# Engineering a Minibinder Against a DUF2262 Domain-Containing Protein

The target was a DUF2262 domain-containing protein from Eubacteriales Family XIII. Incertae Sedis.

Target sequence: MEKTITIDGNKFMLEEDGVYCGAYLGKMNVWGRDTDIVLETEEQIGEVIDKFVEKIAWLNDNRTAVLDVFMEENYDFIDFVNEEYNTEITEDDFRDALFVGNVYIFINGRNSEFSFDLDAEPDYLCGHLANMMISGRYEIEFGGLNG

Starting minibinder sequence: MSRSRFPITVKRDGEDIRYVGQLFTRPRAERAVEALRKEYPDAEVTLYEIVYDPERGNVVLRETVYN

Modelled complex:
């Protein structure tokens, strides 16, 4: 089993102990930030690299679409933040605050899991993380608030 | 319909000290519990099975506490 691989110039290391034991952990640029990525597969890691790179590229290319789905489910947070903190943020301000905190990708043949948490800076999510889930056909779903 | 998630909390002396949220099958989550119990032998580890309902929020289907 390869312990270290390089994907698009980014070093990924096999986690041999801990929460994600058996997965490759690394960082990649997502929406302009150095973002933690977990890549898991039961196949040989080299066989899934192209599919993995495709998913990360999709995420980078589809920020607006992801945030549209998030806002459809969570537009009430704007009013909540404005009332609670006596501010006048706009939807654009809220969208601009959102970033991807971590990404989890599992690939096993045609089966995949592709999920990530949205976090906010400033913390307009009030300490929560917003789970987003992406299907194999790149359908976007809001998976709920965590934390 | 949202899929089930299996987040884990680690609590020590009544405080949450760690949260692991990107777990989507029970077998994977149970392996993470084993790792967390090894890392935090003096802490309470709780495994949840939840589903998101737009009207109710997170609905806890199962809660398992490991001491």

All structures and binding effects described here came from computation rather than measurement.

## The binder's arginines

In step 1, the binder received the substitution R31A, and the predicted outcome was essentially no change in binding. R31, on the binder's first helix, had only grazed target E40, and alanine kept no lasting contact. Elsewhere, binder F24 settled against target M133. Although arginine and glutamate attract, this glancing pair apparently contributed little. The starting design remained the parent, meaning the best design so far and the basis for the next substitution.

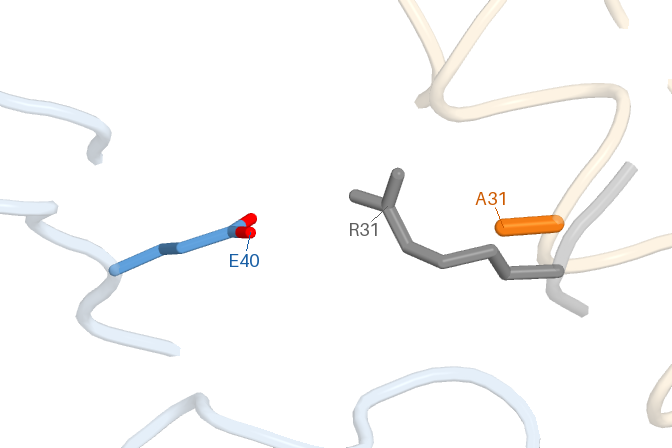
R31A is shown near target E40, with the old side chain in gray, the new one in orange and the target's residues in blue. The close-ups each come from a single predicted structure, whose polar contacts are dashed; the description keeps to bonds found in a majority of the models.

Step 2 concerned R3E, under which predicted binding held. Binder loop residue R3 had formed a salt bridge with target E113 and rested against target M133, whereas glutamate merely brushed target M133 and E141. Binder R5 and F24 both picked up contact with M133, which may have offset the loss. The parent was kept.

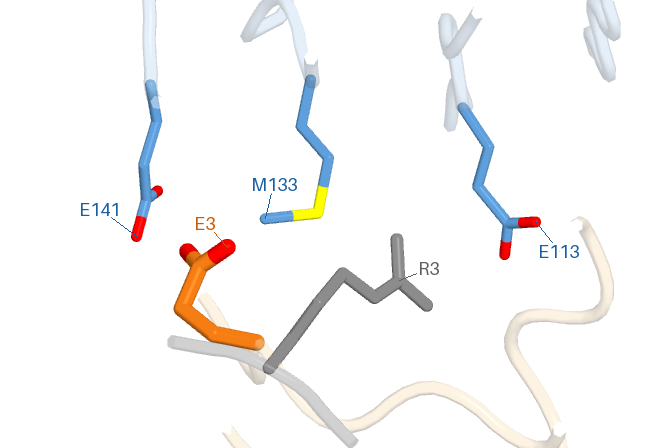
R3E is shown with target E113, M133 and E141.

Against the parent, R18T in step 3 was predicted to leave binding about the same. R18, on the binder's second strand, had lain just within reach of target V19, and threonine made no persistent contact. The long, charged side chain seemed dispensable, but with nothing gained the substitution was set aside.

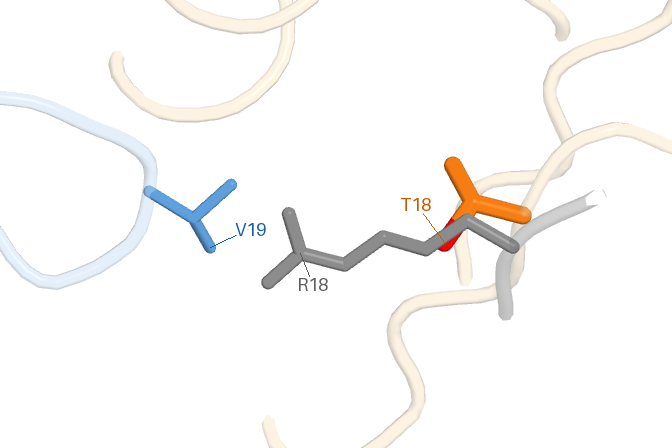
R18T is shown near target V19.

For the binder carrying R28A in step 4, the modelled association was on par with the parent's. From the binder's first helix, R28 had made a hydrogen bond to the backbone of target V19 and a salt bridge with target E40. Alanine lost both, and the contacts did not explain why this cost so little. The parent retained its arginine.

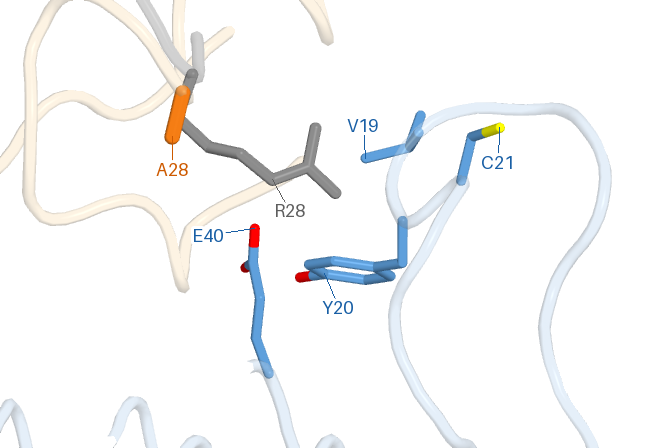
R28A is shown with target V19, Y20, C21 and E40.

## Positions facing target V19 and E73

Step 5 introduced L36D, and the computed outcome was a steep decline in binding. Binder L36, also on the first helix, had nestled against target V19, while the aspartate variant had no reliably predicted binding arrangement. Leucine and valine shield each other's nonpolar surfaces from water. A carboxylate in that setting would probably have had to shed water without finding a polar partner. The parent kept L36.

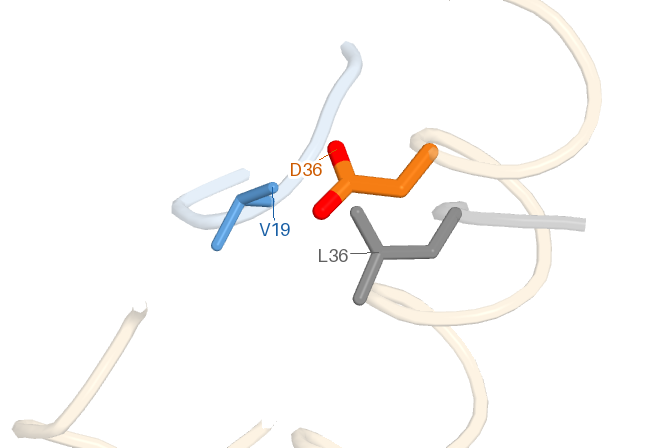
L36D is shown beside target V19.

The substitution in step 6 was P54E, and predicted binding worsened. Binder loop residue P54 had made slight contact with target E73, and the variant could not be placed on the target with confidence. Repulsion between the glutamates was one plausible cause, and the loss of proline's restraint on the loop was another. The proline was retained.

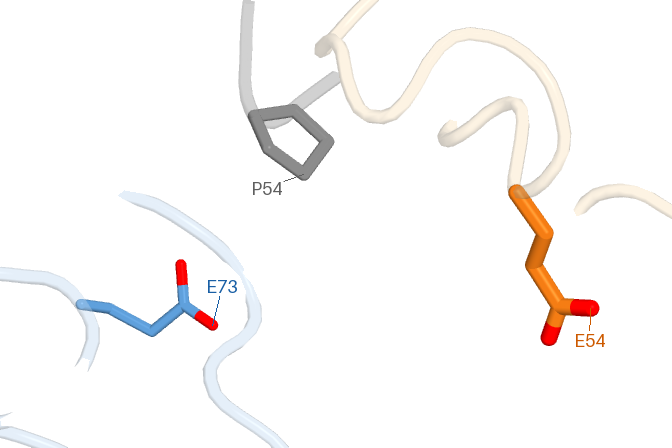
P54E is shown near target E73, with the variant laid onto the parent's pose.

Relative to the parent, A32L in step 7 was predicted to make a far poorer binder. A32, on the binder's first helix, had only skimmed target V19, and with leucine the bound arrangement became uncertain. A light contact need not mean that there is a cavity to fill. Leucine suited valine chemically, but it may have been too bulky for the space, and it was discarded.

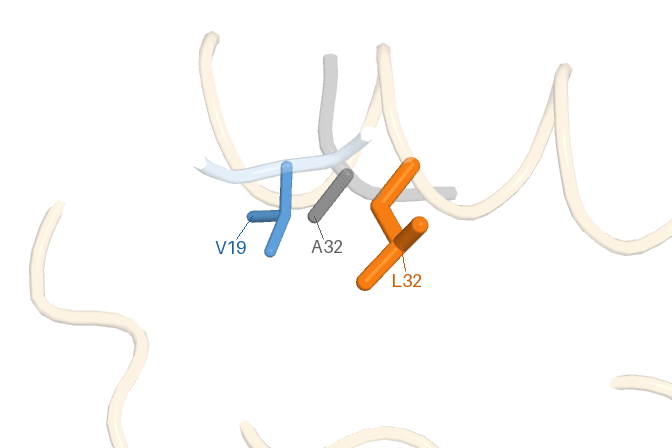
A32L is shown beside target V19.

With A32E in step 8, the computed association was strongly disfavored relative to the parent. Alanine's light contact with target V19 again gave way to a complex with no dependable geometry. Because a nonpolar and a charged replacement both fared badly, their greater size was the simplest shared explanation, although charge beside valine may have added a penalty. The parent stayed as it was.

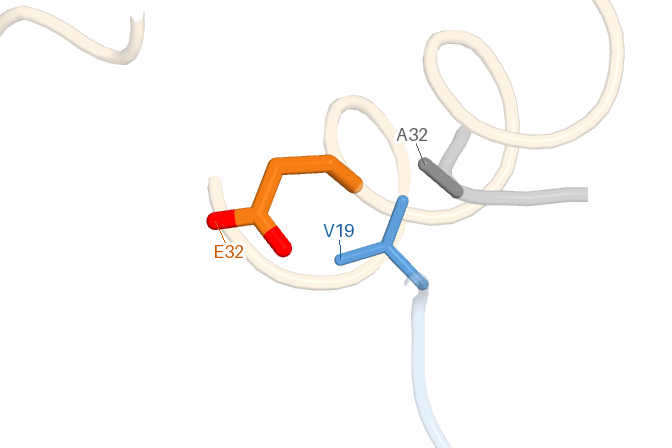
A32E is shown beside target V19.

## The binder's strands and the target's C-terminal end

Step 9 brought in R56F, and the predicted outcome was no appreciable change. Neither side chain held a contact with the target from this position on the binder's fourth strand. Binder F24 gained contact with target M133, while binder R3 lost its salt bridge to target E113. An aromatic ring with no surface to cover seemed to offer nothing, and it was not adopted.

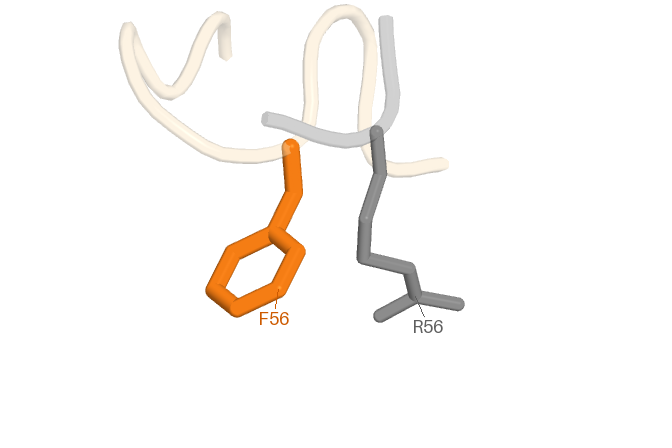
R56F is shown with no target residue close enough to be drawn.

Step 10 turned to Y19K, and modelled binding held steady. Y19, on the binder's second strand, had lain against target N146, whereas lysine only grazed target G147. Elsewhere, the backbone of binder S2 formed a hydrogen bond with target E141, binder Y52 formed one with target E73, and binder F24 met target M133. These additions brought no net predicted advantage, so the parent stood.

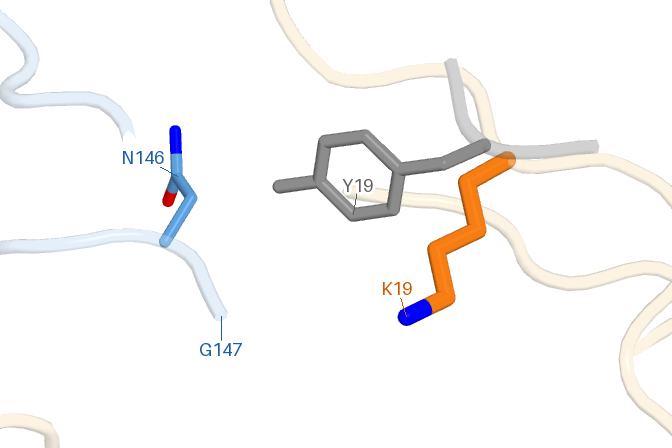
Y19K is shown with target N146 and G147.

Compared with the parent, Y19R in step 11 was expected to leave the binder much as it was. Arginine likewise traded contact with target N146 for a faint touch on G147, and binder R3 slipped off target M133. Together, the two variants suggested that the aromatic ring was not essential and that positive charge was no better. The parent kept Y19.

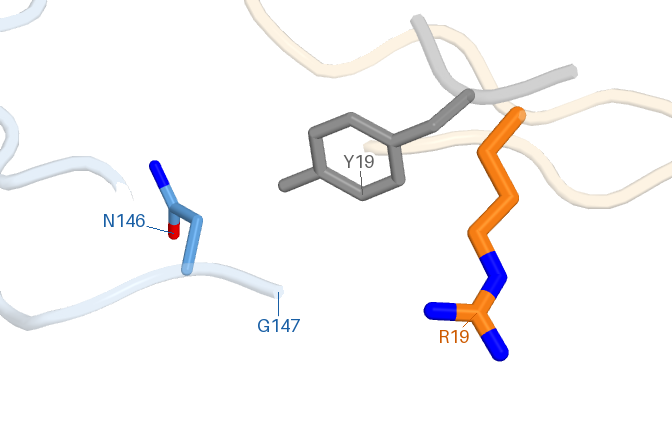
Y19R is shown with target N146 and G147.

For the N58T binder of step 12, association was predicted to be heavily disfavored. N58, on the binder's fourth strand, had made a hydrogen bond to the backbone of target L145, and the threonine variant had no trustworthy placement. Both residues are small and polar, but threonine branches close to the main chain and its hydroxyl reaches less far than asparagine's amide. It probably could not reproduce the bond's geometry. N58 was retained.

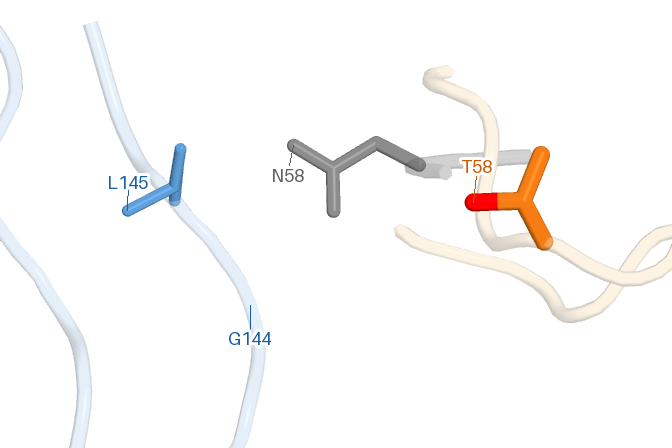
N58T is shown with target G144 and L145, with the variant laid onto the parent's pose.

## The binder's first helix and the loop before it

In step 13, the binder received A32G, and the predicted outcome was a large improvement in binding. Glycine, like alanine, made only slight contact with target V19. The new contacts lay elsewhere: binder R5 and F24 came to rest on target M133, and binder L23 on target Y104.

Alongside the leucine and glutamate results, this suggested that space at position 32 was tight enough for even a methyl group to hinder seating. Glycine usually destabilizes a helix, but a better fit may have outweighed that cost. The M133 contacts had also appeared in neutral steps, so they were unlikely to be the whole explanation. The A32G design became the parent.

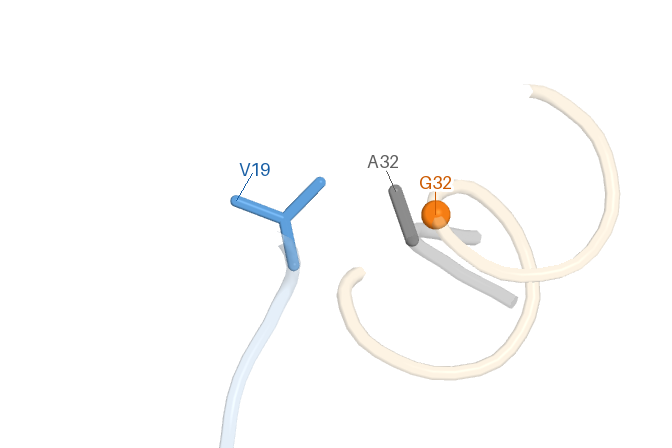
A32G is shown beside target V19.

Step 14 added Q22D, and computed binding improved. In the parent, binder loop residue Q22 had made a hydrogen bond to target N102 and lain against target Y104, F116 and D117. The shorter aspartate kept contact with Y104 and engaged target Y20 through both packing and a hydrogen bond. Neighboring binder L23 moved from target Y104 to E113 and S115, and its backbone formed a hydrogen bond with S115. Meanwhile, binder V20 left target V19, and binder F24 left target E113.

A carboxylate is a good acceptor for a tyrosine hydroxyl, so the gain plausibly came from that pairing, from the resettled loop, or from both. The A32G/Q22D design became the parent.

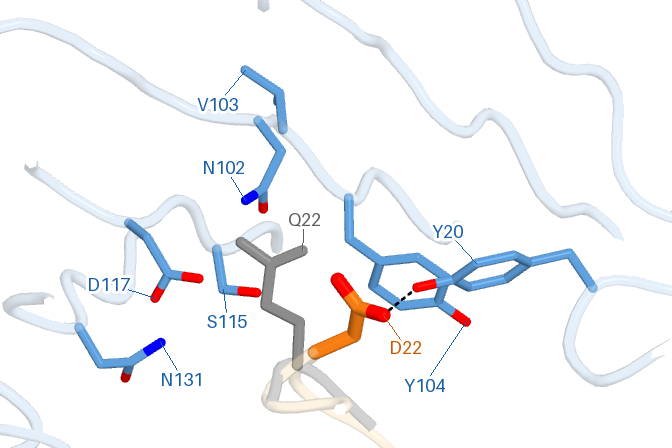
Q22D is shown among target Y20, N102, V103, Y104, S115, D117 and N131.

Against this parent, R28A in step 15 was predicted to yield a much poorer binder. Binder R28 had bonded to the backbone of target V19 and lain along target E40 in a salt bridge, whereas alanine scarcely reached target E40 and Y104. The preceding loop changed too: binder D22 lost target Y104, and binder L23 lost target E113 and its backbone bond to S115. New contacts from binder V20, L23 and F24 to target V19, Y20 and S115, respectively, apparently did not compensate.

The same substitution had been neutral in step 4. R28 may have come to brace the arrangement adopted after A32G/Q22D, although neither substitution could be singled out as the cause. Tolerance in one background did not carry over to another, and the parent kept R28.

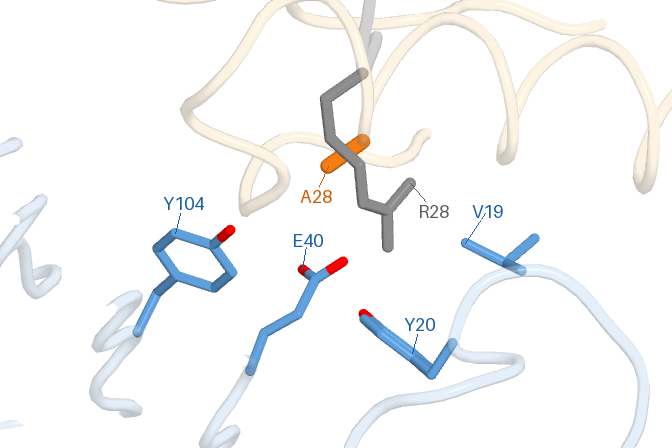
R28A is shown with target V19, Y20, E40 and Y104.

## Positions facing target G143 and V19

With R5E in step 16, the modelled association was far less favorable than the parent's. Binder loop residue R5 had stretched across target N131, M133 and G143, making hydrogen bonds to N131 and the G143 backbone. No convincing bound arrangement emerged for the variant. Glutamate is shorter and cannot donate hydrogen bonds as arginine does, and its charge probably suited this acidic target poorly. The parent was unchanged.

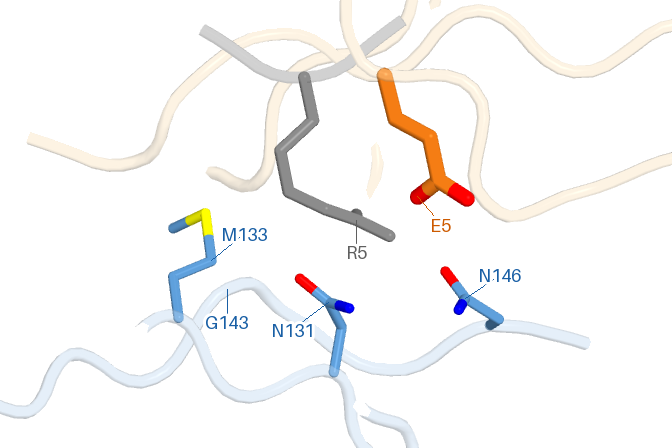
R5E is shown with target N131, M133, G143 and N146.

Step 17 introduced R18P, and the predicted outcome was a sharp decline. Binder R18 had only brushed target V19 and Y20, and proline held no contact, yet the whole binder shifted. Binder D22 lost its hydrogen bond and packing with target Y20, and binder L23 left target E113, although binder V20 regained target V19. Since threonine had been tolerated in the earlier parent, the likely cause lay in the backbone: proline lacks an amide hydrogen and fits poorly within a strand. R18 was retained.

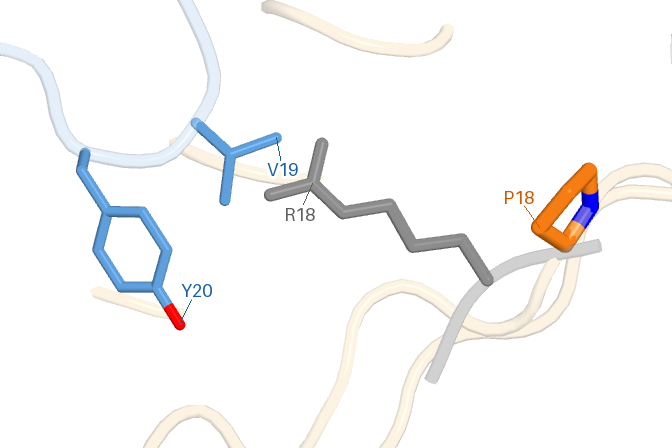
R18P is shown near target V19 and Y20.

The substitution in step 18 was Y52H, and predicted binding worsened greatly. Y52, on the binder's third strand, had covered target F142, G143 and G144 while both resting against target E73 and hydrogen bonding to it. Histidine preserved all of this except the packing against E73. Farther away, binder L23 lost target E113 and S115, including its backbone bond, and moved onto target Y20. Binder V20 regained target V19, and binder D22 bonded to target N102.

The local change alone hardly explained so large a drop. The smaller ring may have altered how the binder sat, disturbing the loop around L23. The parent was kept.

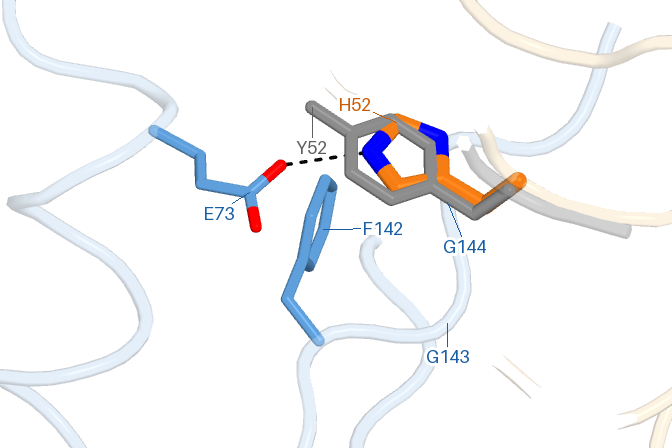
Y52H is shown with target E73, F142, G143 and G144.

## The interface as a whole

The best design was Q22D/A32G, which was predicted to bind far better than the starting design and had a confidently modelled interface.

Final sequence: MSRSRFPITVKRDGEDIRYVGDLFTRPRAERGVEALRKEYPDAEVTLYEIVYDPERGNVVLRETVYN

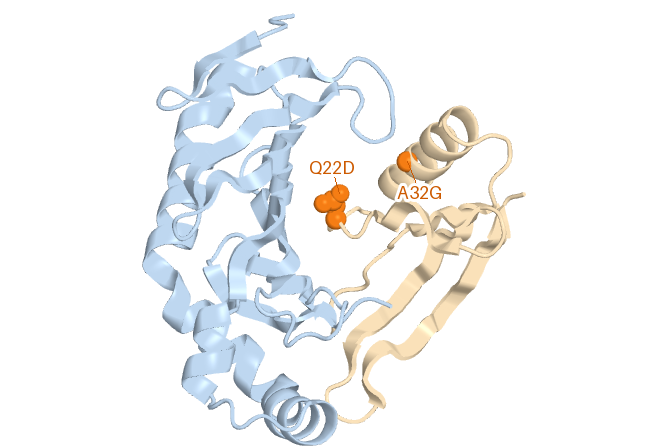
The whole final complex is shown with the target in pale blue, the binder in pale orange and the side chains that differ from the start as orange spheres.

Around target G18, V19 and Y20, the predictions favored a closely fitting binder helix, with glycine at position 32, nonpolar L36 against target V19 and A35 resting on target G18. In the improved design they also favored R28, which linked the target's V19 backbone to E40. In the adjoining binder loop, they preferred aspartate at position 22 as a partner for target Y20, accompanied by L23 lying along target E113, S115 and M133.

Along target residues 142 to 145, the predictions favored binder side chains able to reach or cover the backbone: a long hydrogen bond donor at R5, a tyrosine ring at Y52 and an amide at N58. Binder positions 3, 19, 31 and 56 tolerated the replacements tried, although only the starting background was examined.

The predictions argued against bulk at binder position 32, acidic residues at 5, 36 and 54, and proline at 18. They also disfavored trimming R28 in the improved design, and even the seemingly conservative Y52H and N58T.